# Mutating a minibinder against a winged helix-turn-helix domain

The surface covered by the binder lay on a winged helix-turn-helix domain-containing protein from Arcobacteraceae. It spanned helices and neighbouring loops, and mixed nonpolar side chains with polar and charged ones.

Target sequence: MYENENEITLTKSERNLLFLLLNNRGKKITHNQIEEFVYSGVAKTSVAIRTLIKRLRAKLPKDTIKNILDEGYYIK

Starting minibinder, 83 residues: MSSSLSEEDRKELRRIIREVMKRAGDPEAAERLIDNVERVIDSNPEKGLRLARKIREYGRDEGLSAEQVALAIRVETQMALDQ

In silico complex, binder last:
Amino acid sequence: MYENENEITLTKSERNLLFLLLNNRGKKITHNQIEEFVYSGVAKTSVAIRTLIKRLRAKLPKDTIKNILDEGYYIK
Amino acid sequence: MSSSLSEEDRKELRRIIREVMKRAGDPEAAERLIDNVERVIDSNPEKGLRLARKIREYGRDEGLSAEQVALAIRVETQMALDQ
Repeated sequence: MYENENEITLTKSERNLLFLLLNNRGKKITHNQIEEFVYSGVAKTSVAIRTLIKRLRAKLPKDTIKNILDEGYYIK
Repeated sequence: MSSSLSEEDRKELRRIIREVMKRAGDPEAAERLIDNVERVIDSNPEKGLRLARKIREYGRDEGLSAEQVALAIRVETQMALDQ
């Protein structure tokens, strides 16, 4: 529920992903960039990265993270 | 690197956070967020200056809702506390 205090129950991966998106607003963020920043370059499947995006979206205001072609994401 | 934040700067940050949290529908959380921001400032002046700049930018951002700004400030503050 709110045991993760003032971050509304974001995991570390979700928080790092949100930080990456917020600090690159308006720019396409790719799976490779997520892998490098969130997972320290440890290889992840596309399914794992899409799952992280889905989990983060579920915890954000509606329409915060937008899709862009070729598996890209951004916050406007 | 510039000097530490002044009391005037701290007052401005508190105003921004209180207004944002009120608009976001969570005014009771404002004081806890302020406490965390001030913990960053007190513990590391360089991180405090960067955090303050981000808070000011978010506070005047016209492209984000109040809920998004509140979450952004929370995330930036927690990242600064974690190092």

All structures and binding outcomes here were computed, and none was measured. A script chose the mutations, all in the binder, and each candidate was compared with the working design, the best one so far. The starting design had no reliably predicted pose on the target.

## Q68E and E76L

The Q68E/E76L variant, modelled with the target, was seemingly a weaker binder. The mutations added a negative charge at one point on binder helix 4 and removed one at another. Neither design could be placed reliably, so contacts offered no explanation.

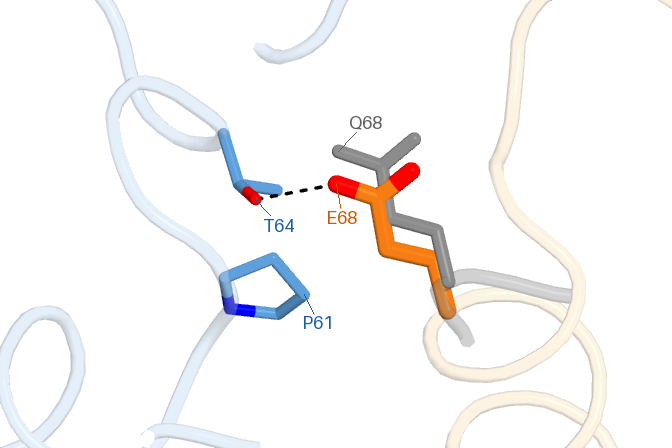
Q68E with target Pro61 and Thr64, showing the old side chain in gray, the new one in orange and target residues in blue. Each close-up shows one of several predicted models, with close polar atoms joined by dashes; the text follows the consensus of the predictions, so the two can differ.

## D26L

For D26L, the prediction was that binding improved greatly. The complex now had a well-defined pose, with Leu26, in a binder loop, resting against target Glu7. Replacing aspartate plausibly removed repulsion between acids and offered a nonpolar surface to the glutamate's methylene groups. This candidate became the working design.

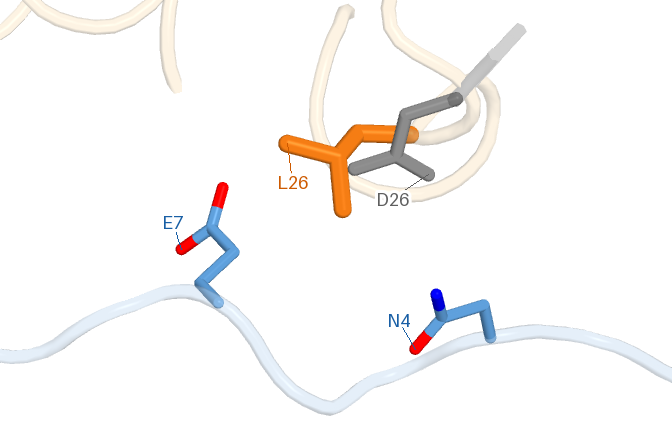
D26L with target Asn4 and Glu7.

## E76S and Q78M

As for E76S with Q78M, predicted binding ended up far worse. On binder helix 4, Glu76 had leaned on target Phe19 and hydrogen-bonded to target Asn23, while Gln78 had lain against target Arg15. The pose now became uncertain. Serine may have been too short, although either mutation could have been responsible.

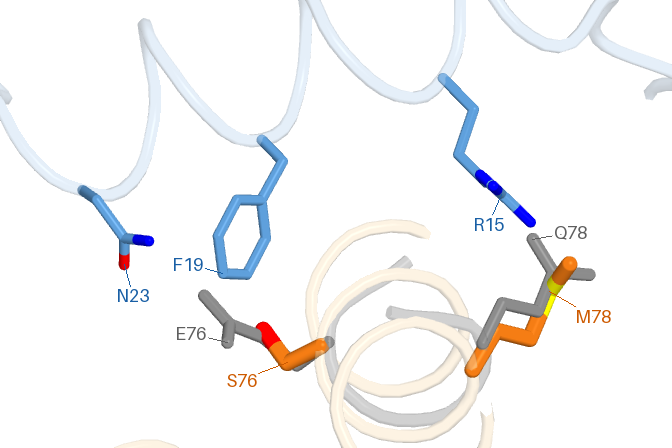
E76S and Q78M with target Arg15, Phe19 and Asn23.

## M79E

Modelled in the complex, the M79E variant appeared a much weaker binder. Met79 on binder helix 4 had nestled among target Arg15, Asn16 and Phe19, and with glutamate no dependable pose emerged. This working design apparently relied on methionine's flexible, nonpolar packing.

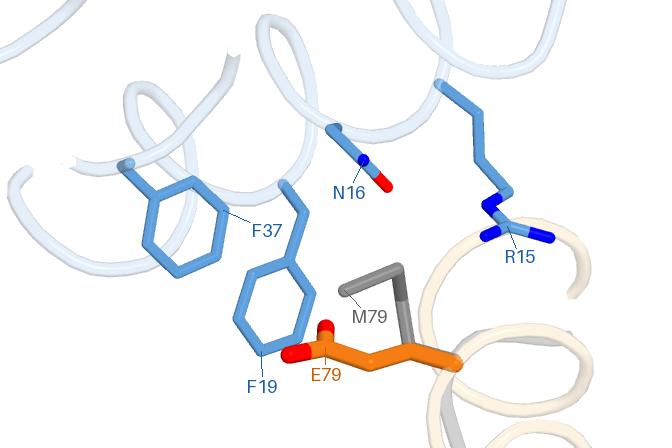
M79E laid onto the earlier design's pose, with target Arg15, Asn16, Phe19 and Phe37.

## M21E and E76G

With M21E and E76G, computed binding worsened sharply. Met21 on binder helix 1 had only grazed target Glu7, whereas binder Glu76 had engaged target Phe19 and Asn23. The candidate had no settled placement. Glycine removes a side chain and tends to loosen helices, and a new acid near target Glu7 could also have hurt.

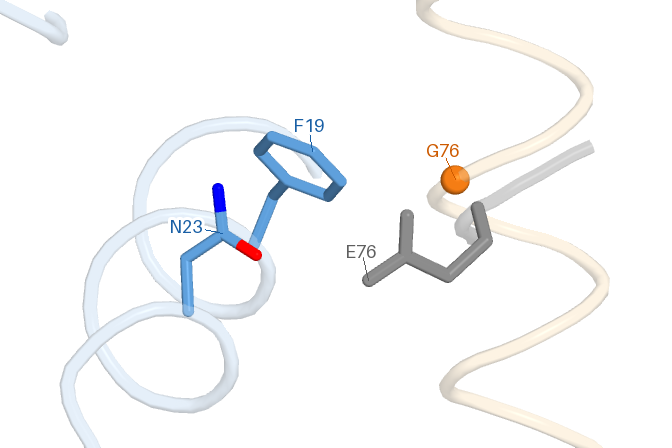
E76G with target Phe19 and Asn23.

## R74T and Q78L

Given R74T and Q78L, the design was predicted to bind far worse. Arg74 on binder helix 4 had formed a salt bridge with target Glu7 and a hydrogen bond to the backbone of target Ile8; binder Gln78 had met target Arg15. No clear pose survived. Threonine lacks arginine's reach and charge, but its effect was not isolated.

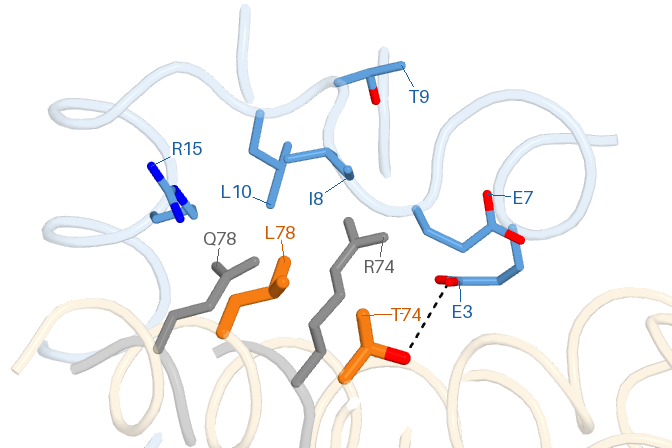
R74T and Q78L with target residues including Glu7, Ile8 and Arg15.

## M79S

The M79S variant looked a far weaker binder in the model. Binder Met79's packing against target Arg15, Asn16 and Phe19 again gave way to an uncertain pose. Since neutral serine fared as poorly as glutamate, lost nonpolar bulk seemed a likelier shared cause than charge.

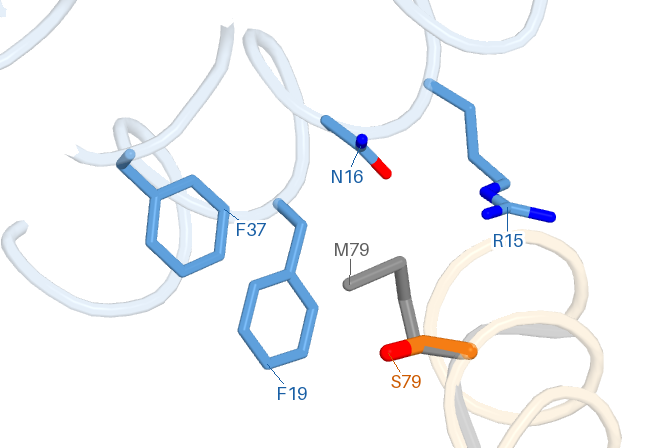
M79S laid onto the earlier design's pose, with target Arg15, Asn16, Phe19 and Phe37.

## E67R

The predicted consequence of E67R was that binding worsened. Glu67 on binder helix 4 had made no lasting target contact, and arginine merely brushed target Pro61. That marginal contact did not explain the decline.

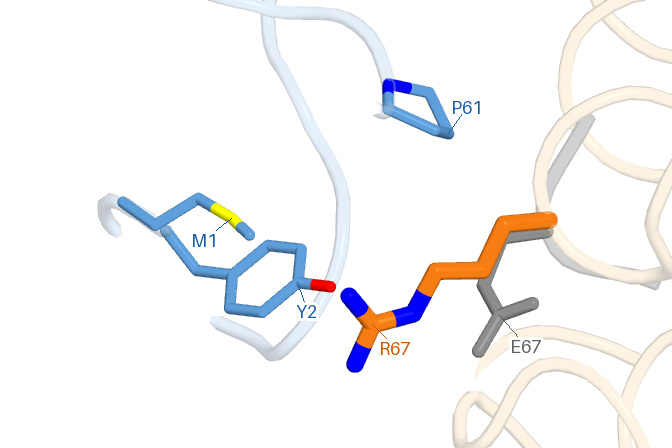
E67R with target Met1, Tyr2 and Pro61.

## Q68K and D82Y

As for Q68K with D82Y, expected binding ended up much worse. On binder helix 4, Gln68 had sat against target Pro61 and hydrogen-bonded to target Thr64, while Asp82 had formed a salt bridge with target Arg15. The candidate could not be placed reliably. Tyrosine cannot preserve that charge pairing, and lysine may have suited the target loop poorly.

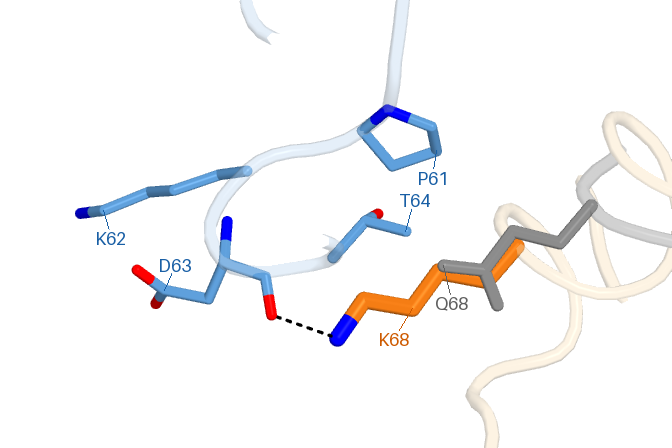
Q68K with target Pro61, Lys62, Asp63 and Thr64.

## Q68M and M79E

The Q68M/M79E variant, modelled with the target, was seemingly a stronger binder. Binder Met68 gave up glutamine's hydrogen bond but packed across target Leu60, Pro61 and Thr64. Binder Glu79 kept only target Phe19 among its predecessor's partners, and binder Val75 lost contact with target Leu18.

M79E alone had been very damaging in the same background, so the rescue could be traced to Q68M. Broader nonpolar packing on the target loop probably made binder Met79 dispensable. Both mutations entered the working design.

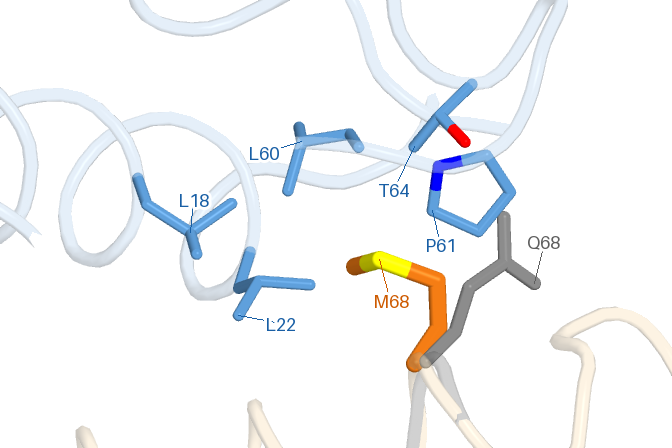
Q68M with target Leu18, Leu22, Leu60, Pro61 and Thr64.

## R32K

For R32K, the calculation indicated that binding worsened. Arg32 on binder helix 2 had formed a salt bridge with target Glu7, but lysine found no steady partner. Binder Ala29 also left target Glu7, while binder Leu71 gained contact with target Ile8. Charge alone seemed insufficient without arginine's longer reach and broad guanidinium group.

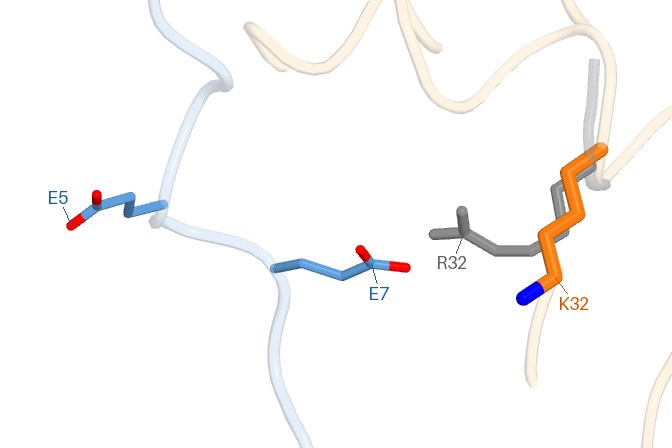
R32K with target Glu5 and Glu7.

## K11E and V69A

With K11E and V69A, the design ended up binding far worse in the prediction. Neither binder position, on helices 1 and 4 respectively, touched the target consistently before or after, and binder Glu79 even gained a salt bridge to target Arg15. The contacts left this loss unexplained.

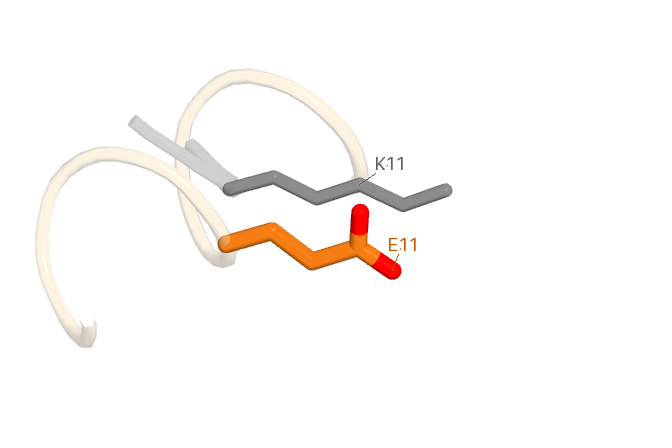
K11E, with no target residue close enough to be drawn.

## Y58D and V75F

In the model, the Y58D/V75F variant was a much weaker binder. Tyr58 on binder helix 3 had skimmed target Leu22 and Arg25, and Val75 on binder helix 4 had fitted against target Arg15 and Phe19. Afterwards the pose was unresolved. Phenylalanine may have crowded the interface, though trading tyrosine for an acid could also have mattered.

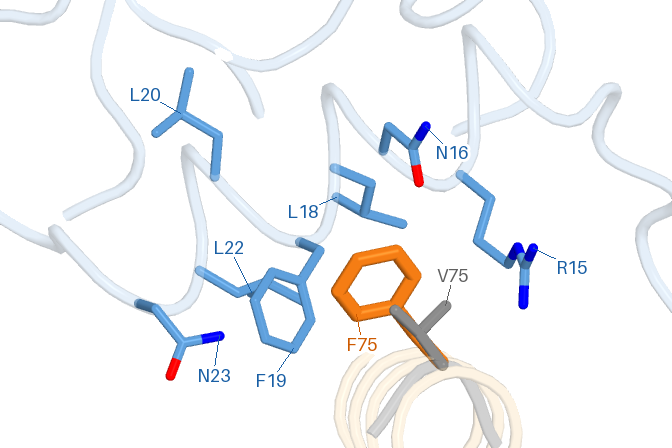
V75F laid onto the earlier design's pose, with target residues including Arg15, Leu18, Phe19 and Leu22.

## A29F and K54V

Under A29F and K54V, predicted binding fell steeply. On binder helix 2, Phe29 kept alanine's contact with target Glu7 and added target Asn6. On binder helix 3, Val54 lost lysine's hydrogen bond to target Asn23. Binder Arg74 gained packing against target Glu7, and binder Gln78 left target Arg15. The added contacts apparently did not repay the losses.

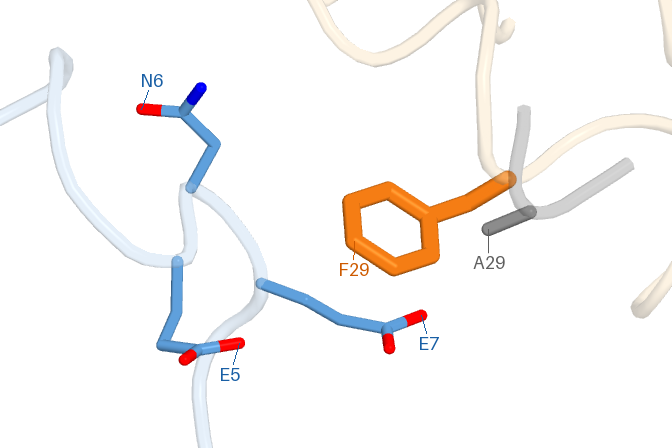
A29F with target Glu5, Asn6 and Glu7.

## L26S and V75I

As for L26S with V75I, computed binding ended up far worse. Binder Leu26 had covered target Asn6 and Glu7, whereas serine hardly reached the latter. Binder Ile75 retained valine's partners, target Arg15 and Phe19. Binder Ala29 left target Glu7, and binder Lys54 and Glu76 lost their hydrogen bonds to target Asn23, although binder Glu79 gained a salt bridge to target Arg15. Either mutation might have shifted the binder.

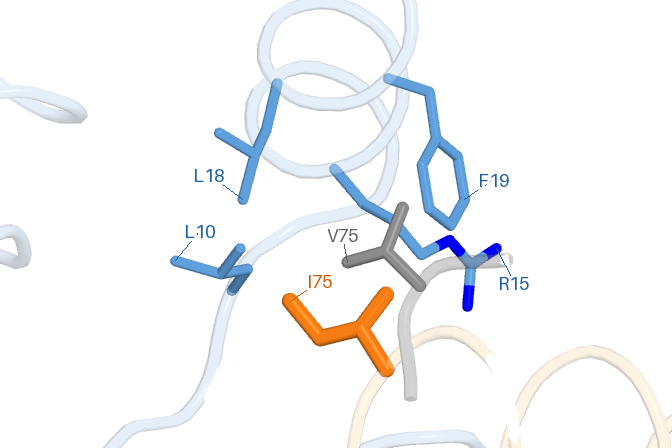
V75I with target Leu10, Arg15, Leu18 and Phe19.

## L26N and A72Y

The modelled L26N/A72Y variant seemed a far weaker binder. Binder Asn26 lost leucine's hold on target Asn6 and Glu7. On binder helix 4, Tyr72 pressed against target Phe19 and Leu22, where alanine had only grazed the latter.

Binder Met68 gained packing against target Leu18 as binder Leu71 lost it, and binder Arg74 similarly replaced Ala29 against target Glu7. The hydrogen bond from binder Glu76 to target Asn23 disappeared. These changes suggested an unfavorable rearrangement, attributable to neither mutation alone.

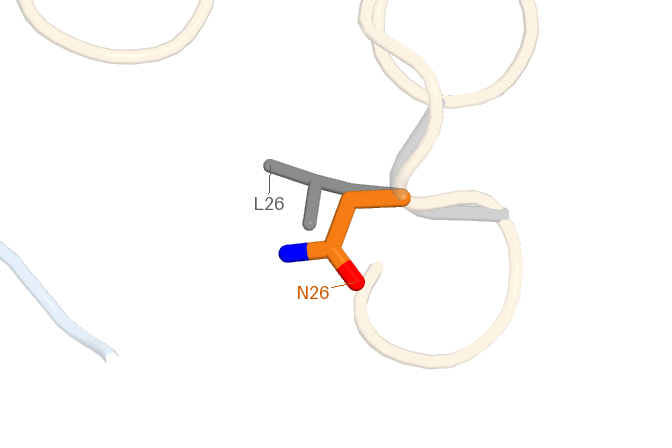
L26N, with the old binder laid onto the new pose and no target residue close enough to be drawn.

## E67R and T77I

For E67R with T77I, the prediction was that binding improved. Binder Glu67 by now brushed target Pro61, and arginine lightly touched target Ile8 as well. Position 77, also on binder helix 4, had no steady target contact either way, and binder Ala29 left target Glu7.

These contacts hardly explained the gain. Isoleucine might have stabilized the binder itself, but E67R had been tried alone only in an earlier background, so neither mutation could take the credit. Both were carried forward.

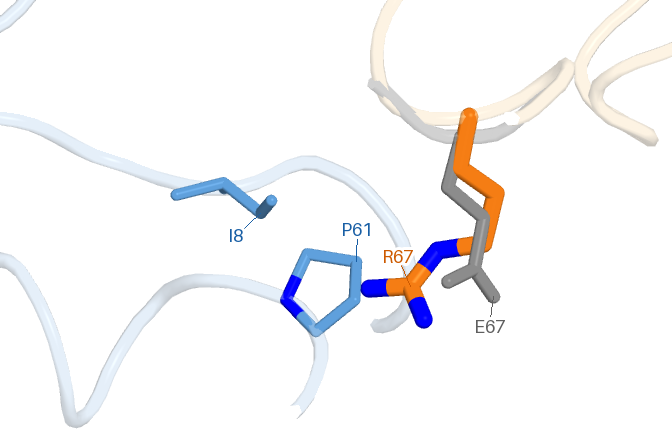
E67R with target Ile8 and Pro61.

## D61S and V75F

Given D61S and V75F, the design was expected to bind far worse. In a binder loop, Ser61 lost aspartate's salt bridge to target Arg25. Binder Phe75 met target Ile8, Leu10 and Leu18 instead of Arg15 and Phe19, and binder Leu71 moved from target Leu18 to Ile8.

Binder Glu76 lost its hydrogen bond to target Asn23, and target Arg15 exchanged packing with binder Gln78 for a salt bridge with binder Glu79. Both the bulky ring and the missing charge were plausible causes.

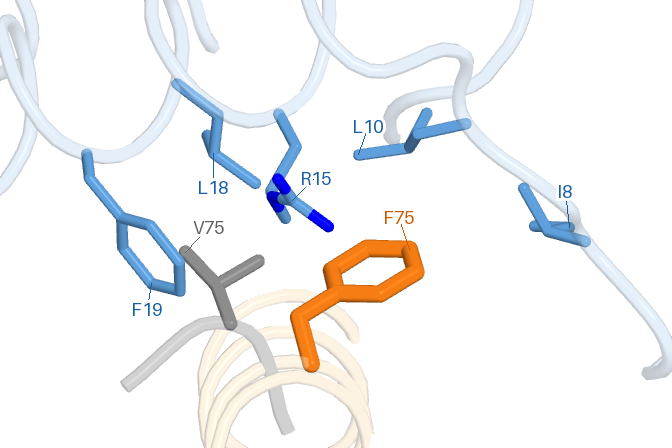
V75F with target Ile8, Leu10, Arg15, Leu18 and Phe19.

## The final design

The best design overall carried D26L, E67R, Q68M, T77I and M79E. It had a well-defined modelled interface and was predicted to bind far better than the start.

Final sequence: MSSSLSEEDRKELRRIIREVMKRAGLPEAAERLIDNVERVIDSNPEKGLRLARKIREYGRDEGLSARMVALAIRVEIQEALDQ

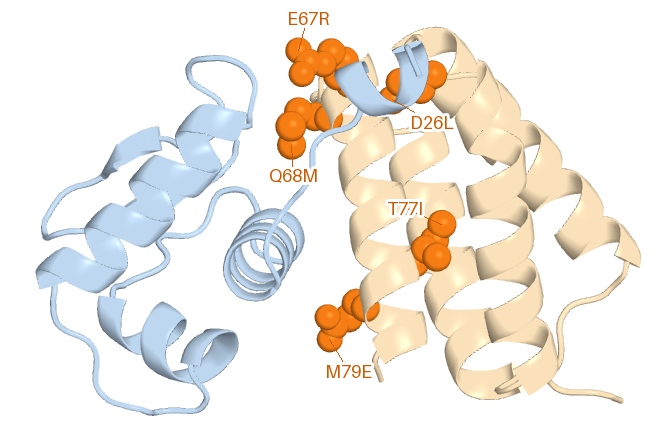
The whole final complex, with the target in pale blue, the binder in pale orange and side chains that differ from the start as orange spheres.

## What this target wants from a binder

The predictions favored an interface carried by binder helix 4, with moderately sized nonpolar side chains: Met68 on target Leu60, Pro61 and Thr64, Leu71 on target Leu18, and Val75 on target Arg15 and Phe19. Further along, binder Glu76 and Glu79 lay against target Phe19, and binder Gln78 against target Arg15. In the binder's loops, Leu26 covered target Glu7 and Leu64 met target Arg25. Leucine at 26 and methionine at 68 had the clearest support.

Around this packing, the models favored complementary polar groups. Binder Arg32, Asp61 and Asp82 paired with target Glu7, Arg25 and Arg15, respectively. Binder Lys54 and Glu76 hydrogen-bonded to target Asn23, and binder Arg74 to the backbone of target Ile8.

In the binder, the predictions disfavored aspartate at 26, lysine at 32, and polar replacements for Met79 while position 68 remained glutamine. Paired mutations argued less directly against serine or asparagine at 26, larger side chains at 29, 72 or 75, and replacing Glu76. New contacts alone were a poor guide: a salt bridge from binder Glu79 to target Arg15 repeatedly appeared in candidates predicted to bind far worse.